Q: The target is a bacterial ubiquinone biosynthesis O-methyltransferase, with this sequence: MSRFTTSLPARYFEDQYARDPDPWNFATSAYEHAKYAATLAALSRDRYAAALEVGCSIGVLTEALAARCDDVLGLDLTELALQQARARCQGLGHVRFARAQVPDEWPDGSFDLILLSEVVYFLDPGDVQRLAARVRRSLRPNGEVLLVHWTGTTHYPLSGDAAAEHFIAATGPFLHPLRQIDTDDYRLDLLAAAQQHDGQP

The starting design is an 80-residue minibinder: RRIRVRVFDDEMIRFWRALRRLVRRLARNPDDFDRYDPELRRFYDDYRRASRRRSGRSNENLGHLYRLARRYLRSQLAQR

Modelled complex:
Amino acid sequence: MSRFTTSLPARYFEDQYARDPDPWNFATSAYEHAKYAATLAALSRDRYAAALEVGCSIGVLTEALAARCDDVLGLDLTELALQQARARCQGLGHVRFARAQVPDEWPDGSFDLILLSEVVYFLDPGDVQRLAARVRRSLRPNGEVLLVHWTGTTHYPLSGDAAAEHFIAATGPFLHPLRQIDTDDYRLDLLAAAQQHDGQP
Amino acid sequence: RRIRVRVFDDEMIRFWRALRRLVRRLARNPDDFDRYDPELRRFYDDYRRASRRRSGRSNENLGHLYRLARRYLRSQLAQR
């Protein structure tokens, strides 16, 4: 089974949303809702000042994340998905969305939480390195990065496991692993920027 | 449903920091990965032997961090 060897192009995602407004059933899937709950439960803090969600799609996780954050910025490269995300999060004045093809495009500002949910395996290893550089510039001191990746078989440039491992390696200069949760279907990896050492809880 | 959880306590974080320092030192004078891999392995083996709090799960977590550091070193050397 051959894999894509380069990062998936924007057209791949645009074609998916053109056929189906929710091609991965993010809004209705019990699996996705359980994964969102696990994602939020994996966070180390009850509240974050400024969160960046890369690959926000139609905003289902974004909406749930907003309760934990003073500000949230959701990024996706697909405007069709973002239109749904904006409608879903209408009335949440602290949630914003922007179109970006990461890692080539990246927002200004800094964040104490960066979520990379189901996005890194779409990138080739070179783009993972560039993504790590973007994260380094925008992550606040004591900030955290949470990776969420399905670990089943795909044609994407990286498997879910390889994606997480490549990113952790690329960010080694400034992040350390804090927690890893592995299920039959997906993995969560919480990484922290070392600023202060706490005792064991 | 089966769930495996790895929690990296203070010892694991200290180990990761020490590994990161070693990788940075090795990468400062770049050479083939094969030349540095034994030094990284020796550091890991020495750290394991010195740890008094080792358990089977703790040893697995150290091994996991070691594999990540190997990948990190390989990545750093390939960029040069």

How does it sit?

A: All structures and changes in binding here are computed, not measured. Residues numbered above 80 are the target's, and the rest are the binder's. The binder's first strand pairs with a target strand, R4, R6 and F8 making backbone hydrogen bonds to D182, Q180 and L178. Its first helix lies against G172, H176 and P177, and its third meets the target helix at E165, I168 and A169.

Q: R6 also packs against Q180. What is the expected effect of R6D?

A: It is expected to diminish binding. The variant cannot be placed on the target with confidence. Aspartate is probably too short to replace arginine's packing, and it pairs poorly in strands.

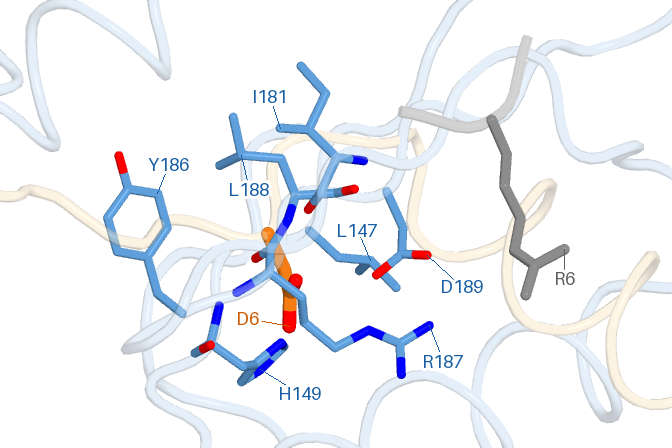
R6D laid onto the earlier design's pose near target I181 and R187, with the old side chain gray, the new one orange and target residues blue. The close-ups each come from a single predicted structure, whose polar contacts are dashed; the description keeps to bonds found in a majority of the models.

Q: Does R6N, at the same spot beside Q180, keep, gain or lose binding?

A: It is likely to lose binding, again with no reliable pose. Asparagine is neutral, so aspartate's negative charge seems not to be the whole problem.

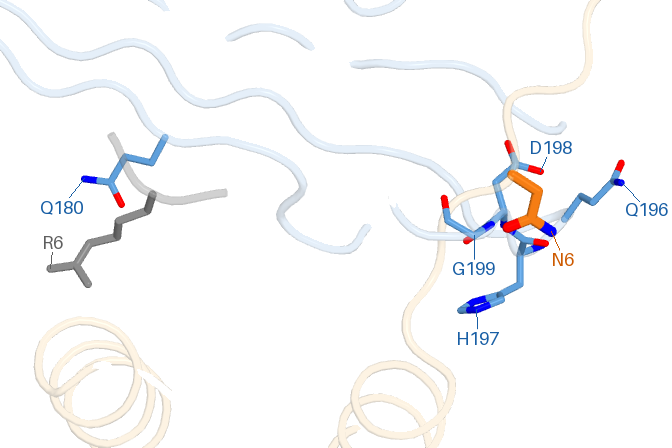
R6N laid onto the earlier design's pose, with target Q180 and Q196 to G199.

Q: D10, in the first helix, has no lasting target contact. How does D10P rate?

A: Neutral, most likely. Proline makes no lasting contact either, and is presumably tolerated because it falls so early in the helix.

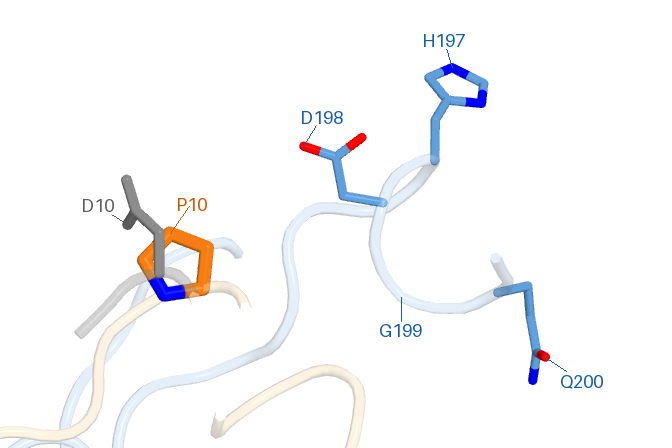
D10P with target H197 to Q200.

Q: I13, in that helix, rests on H176. Would I13W tighten or loosen the grip?

A: Loosen it, by prediction. No dependable pose emerges, perhaps because tryptophan is too bulky for the space.

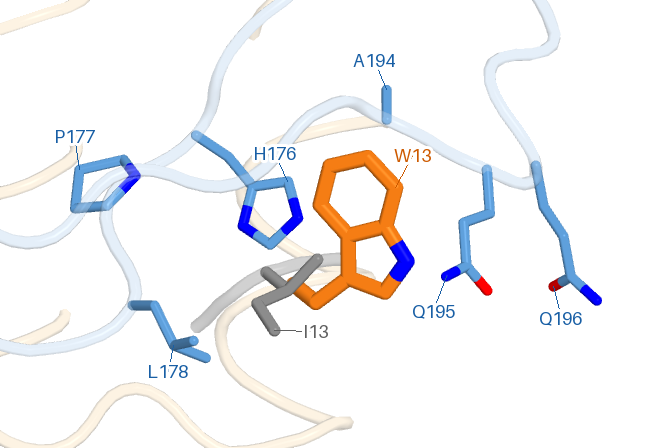
I13W with target H176, P177 and L178.

Q: R20, further along, packs against G172. Does R20M make the binder less effective?

A: No, it is predicted to be far more effective and becomes the running best. Methionine still covers G172, and W16 now reaches it too. Glycine leaves the target's helix backbone exposed, which probably suits a flexible nonpolar chain better than a charged one.

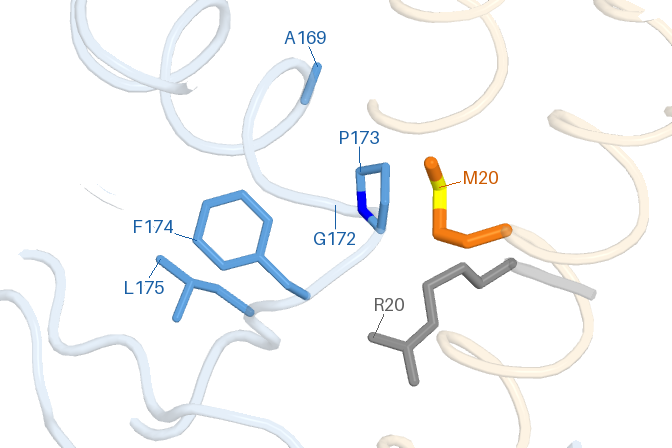
R20M with target A169, G172 and P173.

Q: With R20M carried forward, what is expected of F8L? The strand's F8 packs on P177 and L178.

A: Greatly diminished binding is expected. Leucine retains the backbone bond and the P177 contact but stops packing on L178, suggesting that it takes a broad ring to span both.

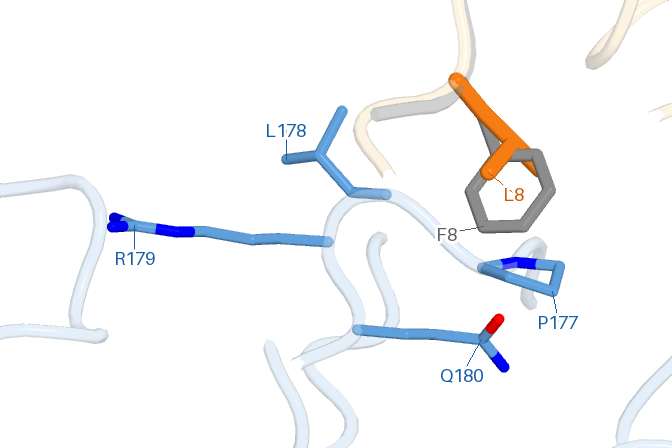
F8L with target P177 and L178.

Q: Does F8Y, over those same residues, keep, gain or lose binding?

A: It is likely to keep it, and the running best stands. Tyrosine preserves the contacts, consistent with a need for the ring. W16 and M20 also reach A169, and Y72 hydrogen-bonds to Q129, without a clear predicted benefit.

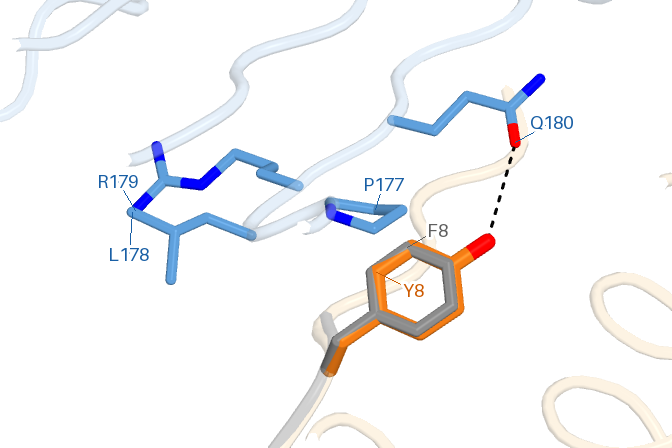
F8Y with target P177 to Q180.

Q: W16, in the first helix, touches G172, H176 and P177 and hydrogen-bonds to the L175 backbone. How does W16I rate?

A: Very harmful, most likely, and the pose becomes uncertain. Isoleucine has neither tryptophan's wide face nor its ring NH, so both packing and hydrogen bonding probably suffer.

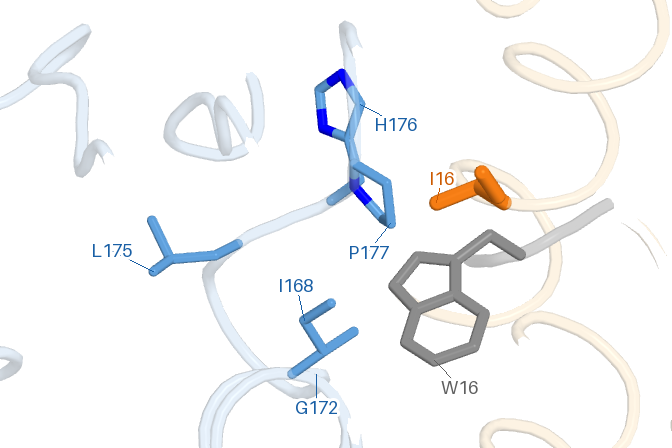
W16I with target G172, L175, H176 and P177.

Q: R24, in the same helix, lies against P173. Would R24Q tighten or loosen the grip?

A: The prediction is a tighter grip, so R20M+R24Q is the running best. Glutamine also rests on P173, so the contacts leave the gain unexplained. A neutral side chain may be more comfortable against proline's nonpolar ring.

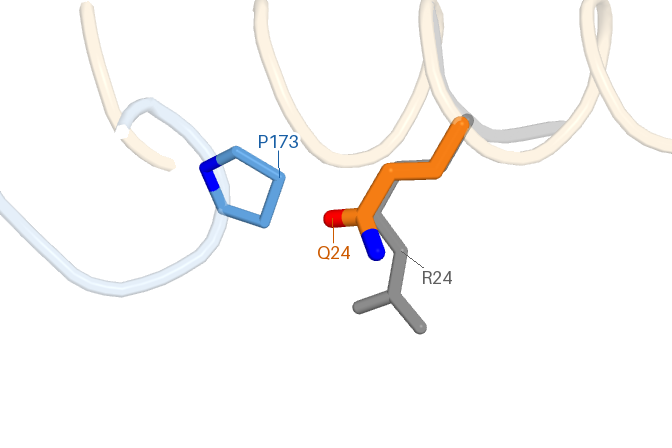
R24Q with target P173.

Q: In this design, R6 packs on Q180 and hydrogen-bonds to it through both backbone and side chain. Is R6Y less effective?

A: Yes, it is predicted to be less effective. Tyrosine keeps the packing and backbone bond but loses the other hydrogen bond. Arginine's combination of reach, flexibility and a hydrogen-donating tip may be what all three replacements lack.

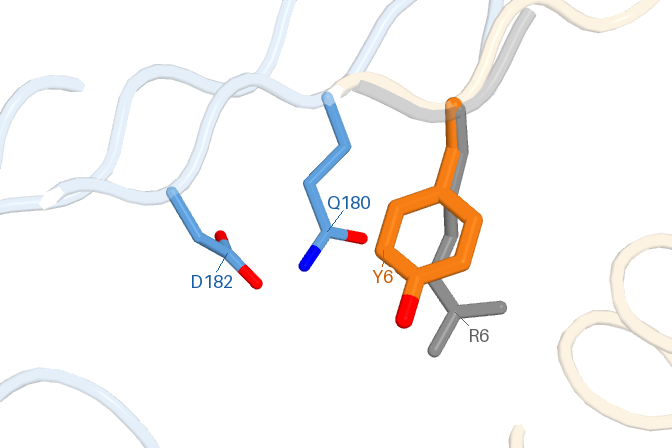
R6Y with target Q180 and D182.

Q: R71, in the third helix, forms a salt bridge with E165. What is the expected effect of R71L?

A: It is expected to enhance binding greatly, and joins R20M+R24Q in the running best. Leucine packs against E165, H166 and A169, while Q76 gains a hydrogen bond to Q129. An exposed salt bridge competes with water, so covering this helix face with a nonpolar group is plausibly worth more.

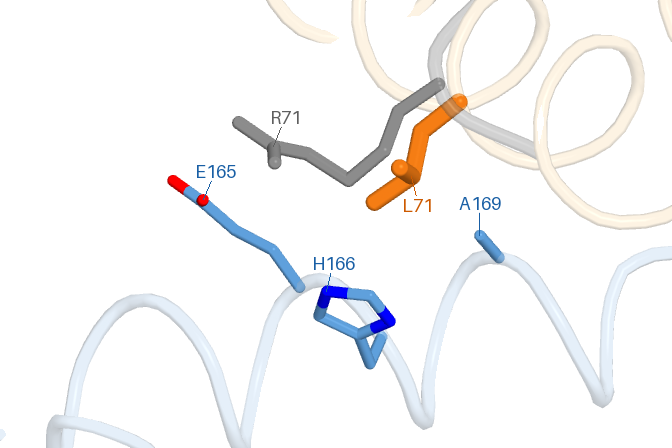
R71L with target E165, H166 and A169.

Q: I3, in the loop before the first strand, only grazes I181, D182 and T183. Does I3G keep, gain or lose binding?

A: It is likely to keep it, leaving the running best unchanged. Glycine just brushes D182, so the isoleucine side chain apparently contributes little.

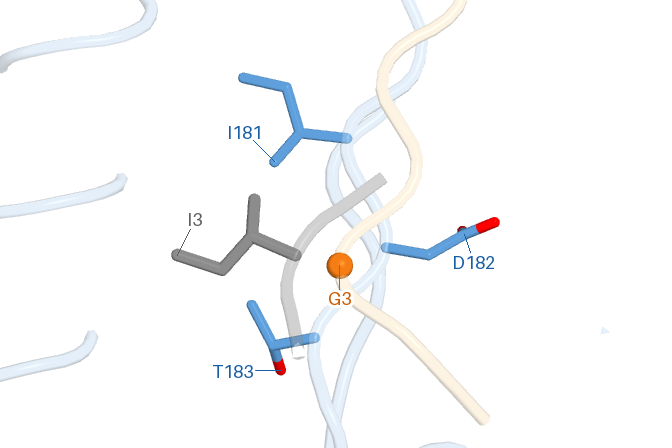
I3G with target I181, D182 and T183.

Q: Q24 sits on P173. How does Q24E rate?

A: Harmful, most likely. Glutamate still touches P173, and contacts even appear elsewhere: W16 hydrogen-bonds to the G172 backbone, S75 does so to Q129, and Y72 packs on A170. These do not explain the loss, but the results with arginine and glutamate together suggest that either charge is unwelcome here.

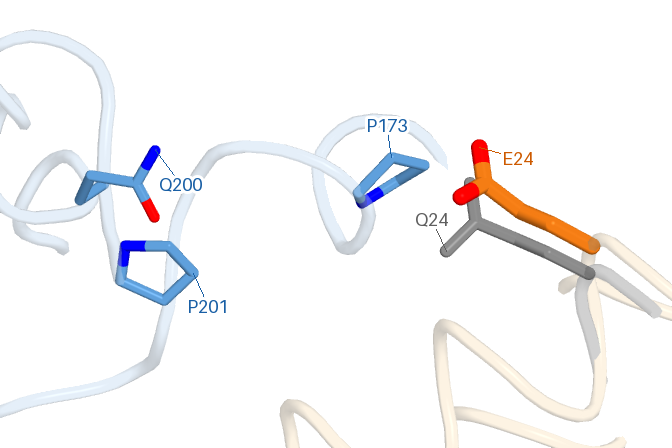
Q24E with target P173, Q200 and P201.

Q: S75, in the third helix, skims Q129 and H166. Would S75D tighten or loosen the grip?

A: Neither, likely, so it is not carried forward. Aspartate hydrogen-bonds to H166, but that may only repay the cost of shedding water.

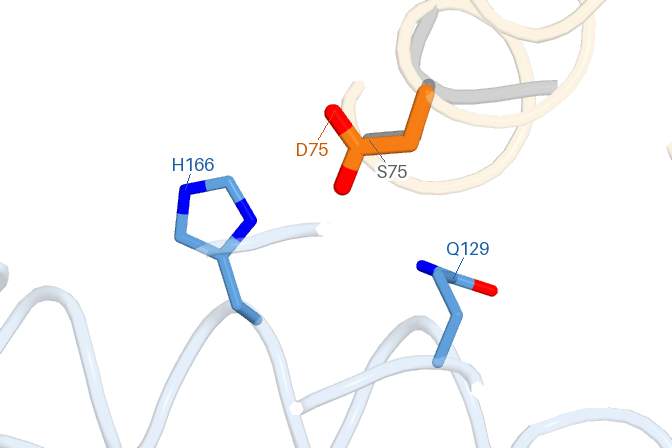
S75D with target Q129 and H166.

Q: D45, in the second helix, has no persistent target contact. Is D45R less effective?

A: No, it is predicted to be about equally effective and is set aside. Arginine also stays clear of the target, which presumably makes the charge reversal unimportant.

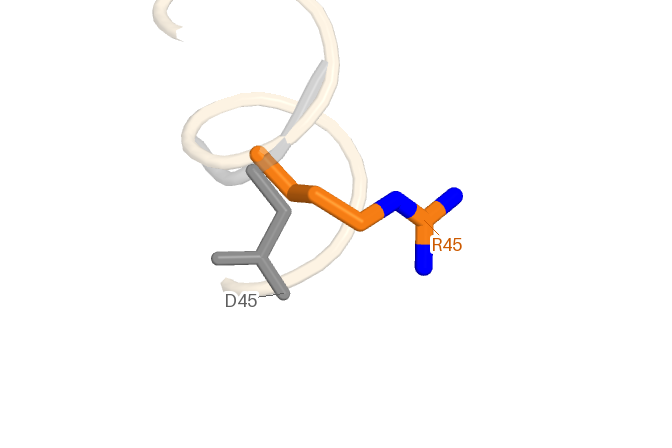
D45R, with no target residue close enough to be drawn.

Q: Q79, at the end of the third helix, lightly touches Q129. What is expected of Q79R?

A: Essentially no effect on binding is expected. Arginine packs against Q129, but this peripheral contact is probably too exposed to matter much.

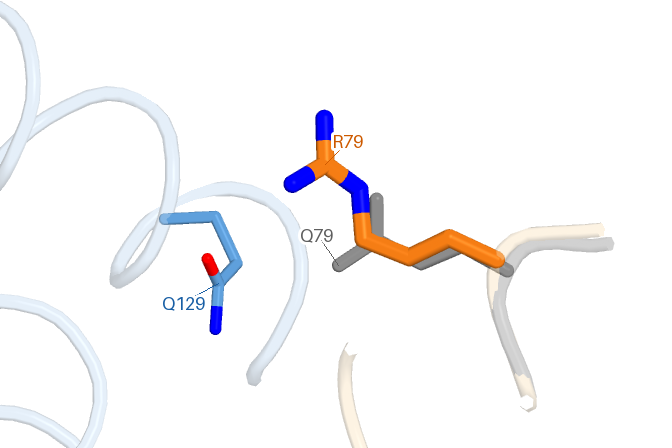
Q79R with target Q129.

Q: Which design is best overall?

A: R20M+R24Q+R71L, which has a confidently modelled interface and is predicted to bind far better than the start. Its sequence is: RRIRVRVFDDEMIRFWRALMRLVQRLARNPDDFDRYDPELRRFYDDYRRASRRRSGRSNENLGHLYRLARLYLRSQLAQR

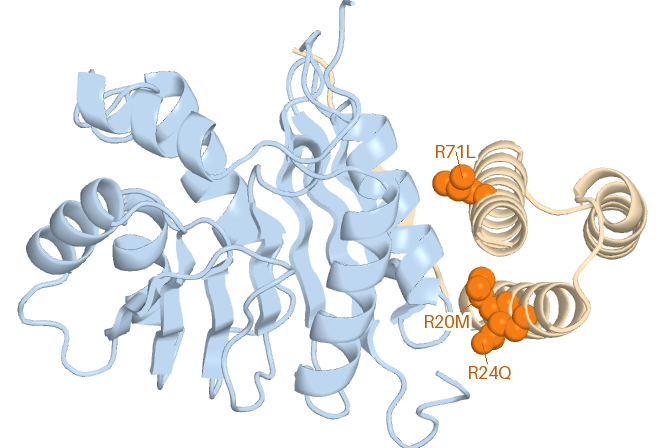
The whole final complex, with the target pale blue, the binder pale orange and the side chains that differ from the start as orange spheres.

Q: What does this target want from a binder?

A: The predictions favor a strand paired with L178, Q180 and D182, carrying arginine at binder position 6 and an aromatic ring at 8. Beside it, they favor isoleucine over tryptophan at 13, against H176, and tryptophan at 16 to cover G172, H176 and P177. The gains come from replacing arginines with uncharged side chains: methionine at 20 over G172, glutamine at 24 on P173, and leucine at 71 against E165, H166 and A169.

They argue against aspartate, asparagine or tyrosine at 6, smaller aliphatic residues at 8 or 16, and charge at 24. The mutations at 3, 10, 45, 75 and 79 make little predicted difference, even when they add a contact.